The target is a DUF2007 domain-containing protein from unclassified Acidobacteriota, possibly a single domain of it. Its modelled site spans helices and adjoining loops, with hydrophobic and acidic side chains. The binder is an antibody Fv, numbered sequentially along each chain.

Target sequence: MISAIVYRTWSDLEAQLIKGLLEFYGIPVRLSTDISHMLYPFTVDGLGETRILVPREAEDEAQDIIAGHQSPTGHLDA

Starting design: VH: QVQLQESGPGLVKPSQTLSLTCSFSGFLLSLTTVGAGWIRQPSGKGLEWLAHILAYDFTSYNPSLKSRLTISKDTSKNQVSLKITSVTAADTAVYFCARPMSRRAAFGSWGQGTLVTVSS VL: DIQMTQSTSSLSASVGDRVTITCRASQSIRSSLNWYQQKPGKAVKLLIYWASSLQSGVPSRFSGSGSGTDYTLTISSLQQEDFATYFCQQLRSKHWTFGQGTKLEIK

Modelled complex:
Amino acid sequence: MISAIVYRTWSDLEAQLIKGLLEFYGIPVRLSTDISHMLYPFTVDGLGETRILVPREAEDEAQDIIAGHQSPTGHLDA
Amino acid sequence: QVQLQESGPGLVKPSQTLSLTCSFSGFLLSLTTVGAGWIRQPSGKGLEWLAHILAYDFTSYNPSLKSRLTISKDTSKNQVSLKITSVTAADTAVYFCARPMSRRAAFGSWGQGTLVTVSS
Amino acid sequence: DIQMTQSTSSLSASVGDRVTITCRASQSIRSSLNWYQQKPGKAVKLLIYWASSLQSGVPSRFSGSGSGTDYTLTISSLQQEDFATYFCQQLRSKHWTFGQGTKLEIK
Repeated sequence: MISAIVYRTWSDLEAQLIKGLLEFYGIPVRLSTDISHMLYPFTVDGLGETRILVPREAEDEAQDIIAGHQSPTGHLDA
Repeated sequence: QVQLQESGPGLVKPSQTLSLTCSFSGFLLSLTTVGAGWIRQPSGKGLEWLAHILAYDFTSYNPSLKSRLTISKDTSKNQVSLKITSVTAADTAVYFCARPMSRRAAFGSWGQGTLVTVSS
Repeated sequence: DIQMTQSTSSLSASVGDRVTITCRASQSIRSSLNWYQQKPGKAVKLLIYWASSLQSGVPSRFSGSGSGTDYTLTISSLQQEDFATYFCQQLRSKHWTFGQGTKLEIK
């Protein structure tokens, strides 16, 4: 099924936290790193933009879950 | 075996802050995969979800009550607490804590509940 | 905000009856629905999660079904210990809501 992006972040930690949140609700999650960041490796070491992908049928639900929770890092705005 | 027990004041006067504590036994809250939720039930009425703190310390609040609620975790005491400010008679209820279950998003283990009465 | 409606507040039945309790969501919840049992003096018990998955330790006479907005809990042969109040709960939205409950009384 077609995937939808529900969150973008430059933080590997934040990406894993949001993945864990969505998986708590039983939503399958895939993480994808922006390829253009890999082509320009002079930025922050080990850091790239990560896209959080869910099945398209779960897009609205995932967005609602993310919007309804406060992160321990304080950064849940897309 | 995870067991939960609520502790609360029993009686609170209007306009005061209600403080509730959920104590865990058989598991440690310092492990970030464990959370708790708070649900209340006024006498003869249904269940109302108030707030939860999930794995990785994500929190969420009932939007009709959000300005009055604070949920927190104290790993040193192995407790999750809920505060409700500016209480009225409408806050009289049995208060339950419950453990949310990963991948099921369900409250799998519940405490026995503690009655809180708001009265002059 | 998703509201959950249990249209029947009280239901009388006899031991051995097949009992069906219904729950309706104000919008589709994609089977993100749990069922709970509450008895006086006892901890609330999870029966069904994900609309149809039976929780460990729950007797097989309990089953759940439904999709979209309409969900049911079925007790295939009512036992005396099934006298309780039953709540549905949705978990799709950013906050969780319960139905108002259905009290099952043995006639």

All structures and shifts in binding are computed predictions, untested by experiment. Each round alters the incumbent, the best design so far, and changes carry forward only when their variant becomes the incumbent.

## Round 1

Problem: Light-chain Trp96 rests against target Phe24 and Tyr25 and hydrogen-bonds to Tyr25. How does p.Trp96Tyr fare?

Solution: It ranks lower. No reliable binding pose emerges, so we can only infer that tryptophan's larger ring system suits this aromatic pair better.

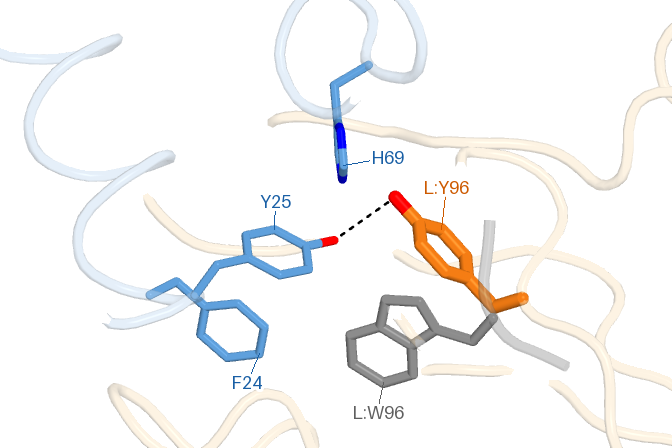
Light-chain p.Trp96Tyr (old side chain gray, new orange) with target Phe24, Tyr25 and His69 (blue). The close-ups each come from a single predicted structure, whose polar contacts are dashed; some don't hold up in repeat predictions, and the text doesn't count them.

## Round 2

Problem: Light-chain Leu91 only grazes target Tyr25. What follows from p.Leu91Ser?

Solution: A predicted gain makes this the incumbent. Ser91 also just grazes Tyr25. Light-chain Arg30 gains a hydrogen bond to target Glu57's backbone and light-chain Lys94 a salt bridge to target Asp64, while heavy-chain Ser60 loses its bond to target Gly68. The benefit may be indirect.

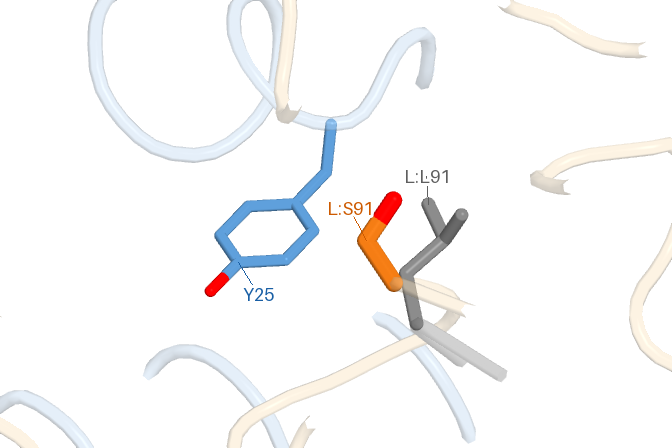
Light-chain p.Leu91Ser beside target Tyr25.

## Round 3

Problem: Heavy-chain Ile53 has no persistent target contact, and heavy-chain Thr59 brushes target Gly68 and His69. Where does p.Ile53Val + p.Thr59Leu rank?

Solution: The pair ranks worse. Val53 stays uninvolved, Leu59 meets target Gln70 through packing and a backbone hydrogen bond, and heavy-chain Phe58 reaches target Pro72. These added contacts leave the loss unexplained.

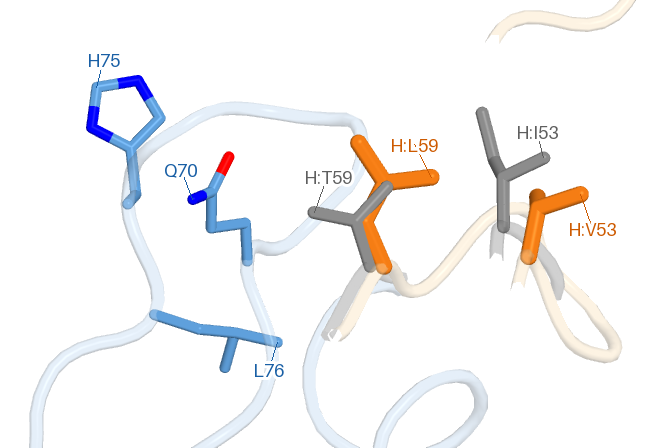
Heavy-chain p.Ile53Val + p.Thr59Leu with target Gln70, His75 and Leu76.

## Round 4

Problem: Light-chain Ser91 skims target Tyr25, while light-chain Arg92 lies against target Glu61. What does p.Ser91Lys + p.Arg92Ala do?

Solution: The predicted loss is large, with no dependable pose. Lysine may fit poorly, or removing arginine may weaken attraction to the acidic surface; neither change is isolated.

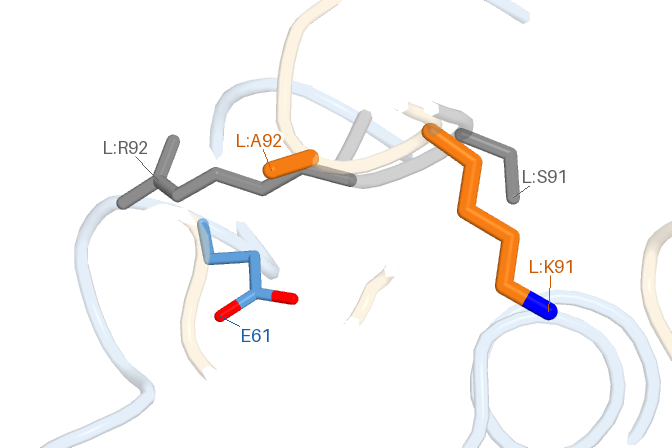
Light-chain p.Ser91Lys + p.Arg92Ala, overlaid on the earlier design's pose, with target Glu61.

## Round 5

Problem: Light-chain p.Ser91Asn puts an amide on the fringe of target Tyr25. How does it compare with serine?

Solution: It ranks far worse, and the complex cannot be modelled confidently. Serine may fit a tight space, but similarly sized leucine allowed a pose where asparagine does not, so size alone is insufficient.

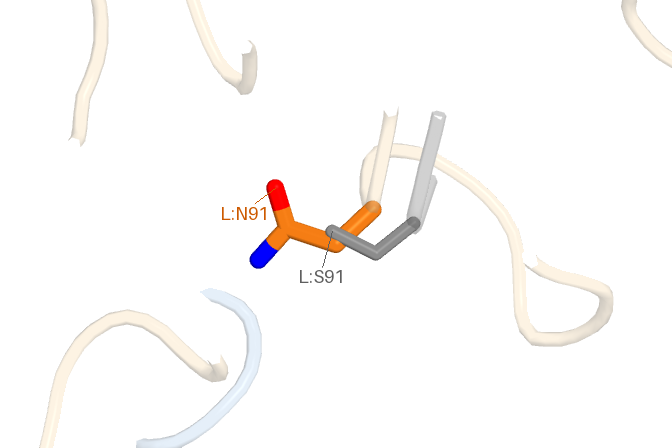
Light-chain p.Ser91Asn, with no target residue near enough to draw.

## Round 6

Problem: Light-chain Lys94 touches target Asp64 and Gly68, forming a salt bridge with Asp64. What happens with p.Lys94Ala?

Solution: The variant ranks higher and becomes the incumbent. Ala94 nestles against target Gly68 and His69, and light-chain Arg92 takes over the bridge. Heavy-chain Ser60 regains its bond to target Gly68, and heavy-chain Phe58 contacts target Pro72. A short side chain may permit a closer fit.

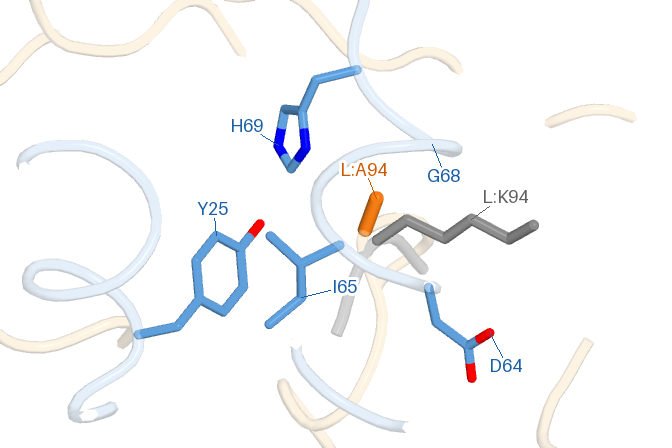
Light-chain p.Lys94Ala with target Asp64, Gly68, His69 and neighbours.

## Round 7

Problem: Heavy-chain Ser60 hydrogen-bonds to target Gly68's backbone and touches target His69; heavy-chain Arg104 shares a backbone hydrogen bond with target Phe24. How does p.Ser60Asn + p.Arg104Lys rank?

Solution: It ranks lower. Asn60 keeps serine's contacts, but Lys104 scarcely meets Phe24, whose backbone bond passes to heavy-chain Arg103. Light-chain Arg30 loses its salt bridge to target Glu61, which may contribute. Either change could be responsible.

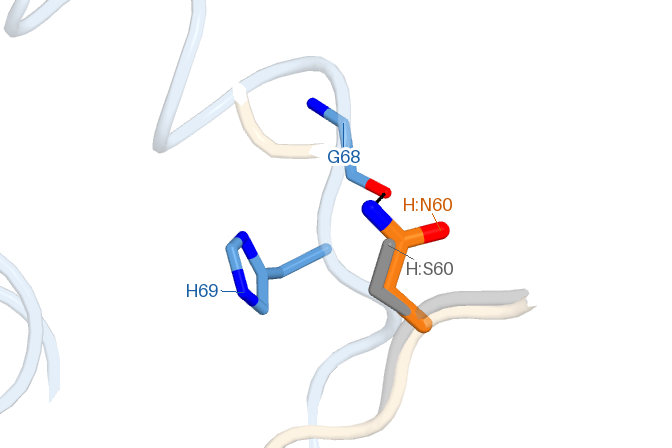
Heavy-chain p.Ser60Asn with target Gly68 and His69.

## Round 8

Problem: Heavy-chain Ala105 sits against target Phe24 and Tyr25, bonding backbone to backbone with Phe24. What comes of p.Ala105Phe?

Solution: A large predicted loss follows, without a trustworthy pose. There is probably no room for another ring here.

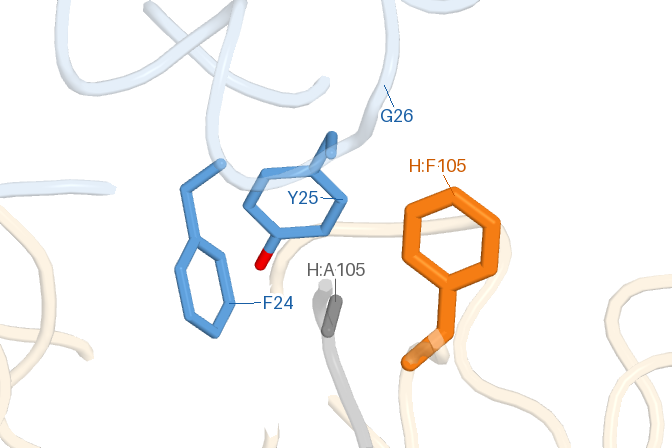
Heavy-chain p.Ala105Phe with target Phe24, Tyr25 and Gly26.

## Round 9

Problem: Light-chain Arg30 touches target Glu57, hydrogen-bonds to its backbone and forms a salt bridge with target Glu61. How does p.Arg30Tyr compare?

Solution: Tyrosine ranks worse. It makes no lasting target contact, and heavy-chain Arg103 loses its salt bridge to target Glu23, despite other heavy-chain contacts forming. A bulky neutral ring seems ill suited to this acidic patch.

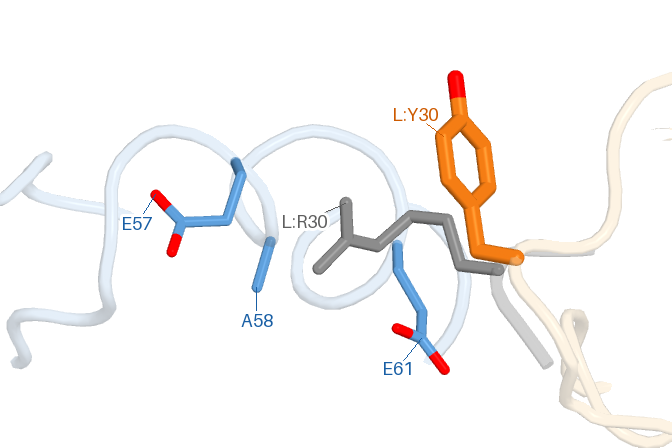
Light-chain p.Arg30Tyr with target Glu57, Ala58 and Glu61.

## Round 10

Problem: Neither Leu28 nor Ser102 of the heavy chain consistently contacts the target. What is the effect of p.Leu28Ser + p.Ser102Asp?

Solution: The pair ranks better and becomes the incumbent. Ser28 remains uninvolved, and Asp102 just brushes target Phe24. Heavy-chain Arg103 gains a backbone hydrogen bond with Phe24, and light-chain Arg30 reaches target Ala58. The loops may settle differently, but neither change can be credited alone.

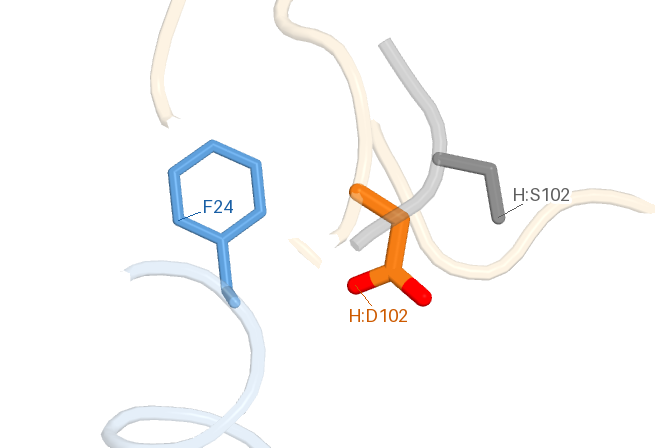
Heavy-chain p.Ser102Asp beside target Phe24.

## Round 11

Problem: Light-chain Arg30 now engages target Glu57, Ala58 and Glu61. Where does p.Arg30Asn land?

Solution: It ranks about level, although Asn30 hardly reaches either glutamate. The salt bridge appears dispensable, so lost charge alone probably does not explain tyrosine's result.

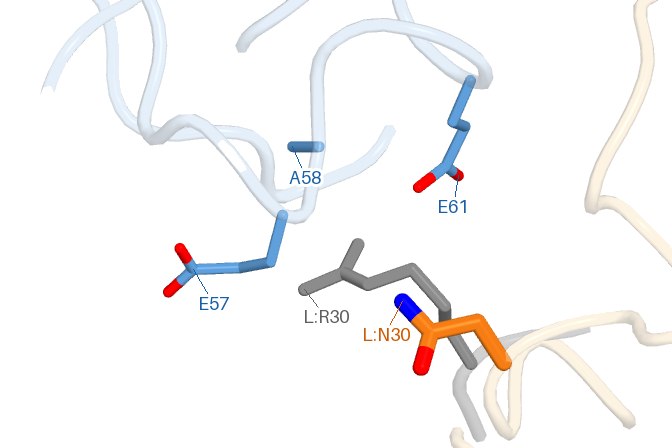
Light-chain p.Arg30Asn with target Glu57, Ala58 and Glu61.

## Round 12

Problem: Light-chain Trp96 still lies against target Phe24 and Tyr25, hydrogen-bonding to the latter. What does p.Trp96Thr bring?

Solution: The result is a predicted loss. Thr96 holds no steady contact, and light-chain Ala94 parts from target His69. As with tyrosine, a smaller side chain apparently cannot replace the broad indole ring.

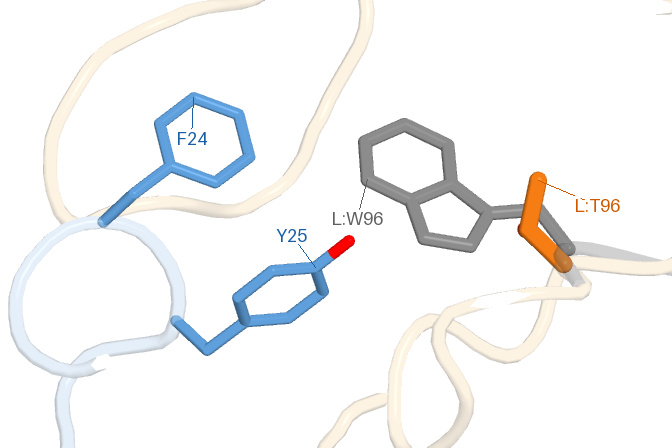
Light-chain p.Trp96Thr with target Phe24 and Tyr25.

## Round 13

Problem: Light-chain Ser93 lightly touches target Tyr25. How does p.Ser93Thr fare?

Solution: The ranking is essentially unchanged. Thr93 makes the same glancing contact, suggesting that its extra methyl group adds little.

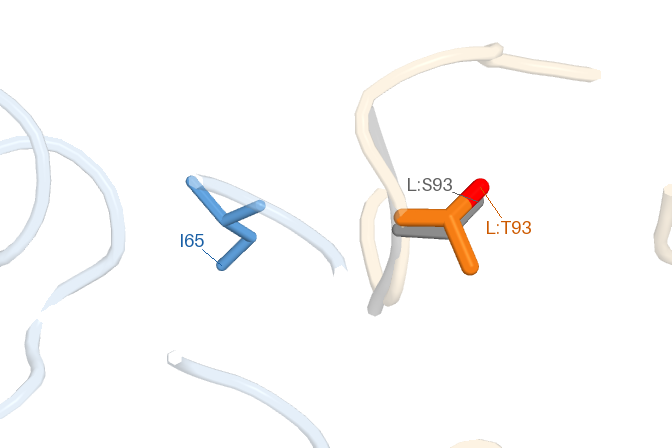
Light-chain p.Ser93Thr near target Ile65.

## Round 14

Problem: Heavy-chain Phe58 packs among target Leu17, Ile18, Leu21, His69, Ser71, Pro72 and Leu76. What follows from p.Phe58Gln?

Solution: It ranks about the same. Gln58 retains packing only with His69 but hydrogen-bonds to Leu17's backbone, which may offset the lost hydrophobic contact.

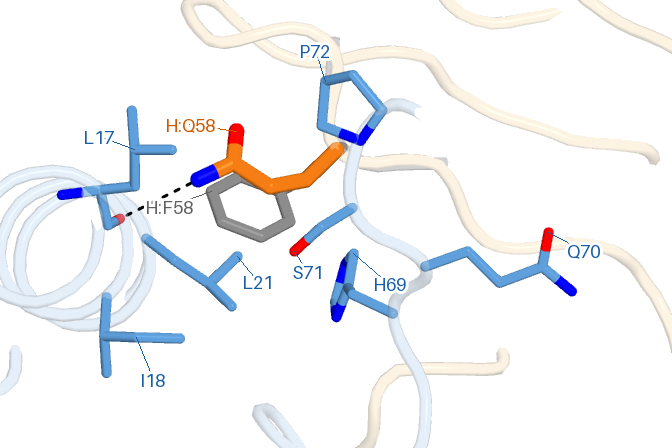
Heavy-chain p.Phe58Gln with target Leu17, Ile18, Leu21, His69 and neighbours.

## Round 15

Problem: Heavy-chain Asp57 leans on target Pro72. What does p.Asp57Asn do?

Solution: Neither a predicted gain nor a loss emerges. Asn57 skims target Gln70 and Pro72, while heavy-chain Asp102 settles against target Phe24. Asp57's charge seems unnecessary.

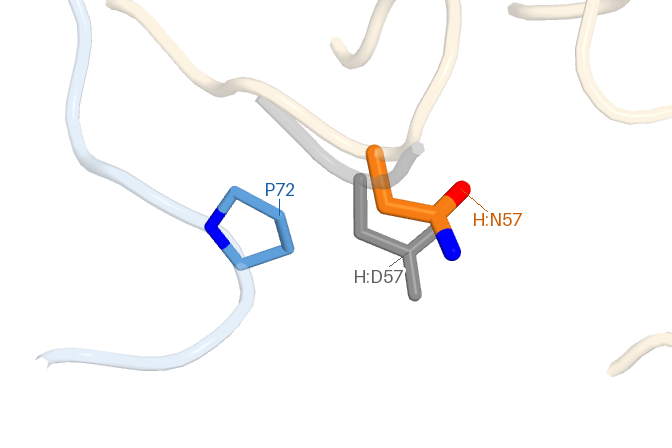
Heavy-chain p.Asp57Asn beside target Pro72.

## What the predictions favor

The best design comes from round 10 and carries light-chain p.Leu91Ser + p.Lys94Ala and heavy-chain p.Leu28Ser + p.Ser102Asp. It ranks far higher than the start, with moderate confidence in its predicted interface.

Final design: VH: QVQLQESGPGLVKPSQTLSLTCSFSGFSLSLTTVGAGWIRQPSGKGLEWLAHILAYDFTSYNPSLKSRLTISKDTSKNQVSLKITSVTAADTAVYFCARPMDRRAAFGSWGQGTLVTVSS VL: DIQMTQSTSSLSASVGDRVTITCRASQSIRSSLNWYQQKPGKAVKLLIYWASSLQSGVPSRFSGSGSGTDYTLTISSLQQEDFATYFCQQSRSAHWTFGQGTKLEIK

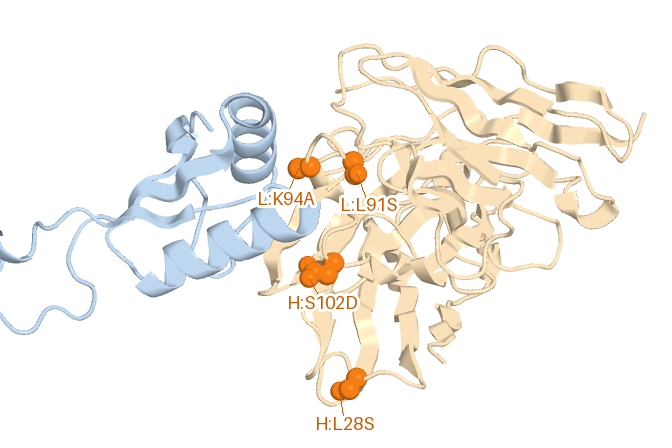
The final complex, with the target pale blue, the binder pale orange and side chains differing from the start as orange spheres.

The predictions favor enclosing target Phe24 and Tyr25 with tryptophan at light-chain 96 and a small alanine at heavy-chain 105. They also favor serine at light-chain 91 and alanine at light-chain 94, the latter against target Gly68 and His69. Light-chain Arg92 and heavy-chain Arg103 supply salt bridges, though neither is tested alone.

Some contact-rich positions are flexible: light-chain 30 accepts arginine or asparagine, and heavy-chain 58 phenylalanine or glutamine. For predicted binding, avoid phenylalanine at heavy-chain 105 and, in the light chain, asparagine at 91, tyrosine at 30, and tyrosine or threonine at 96.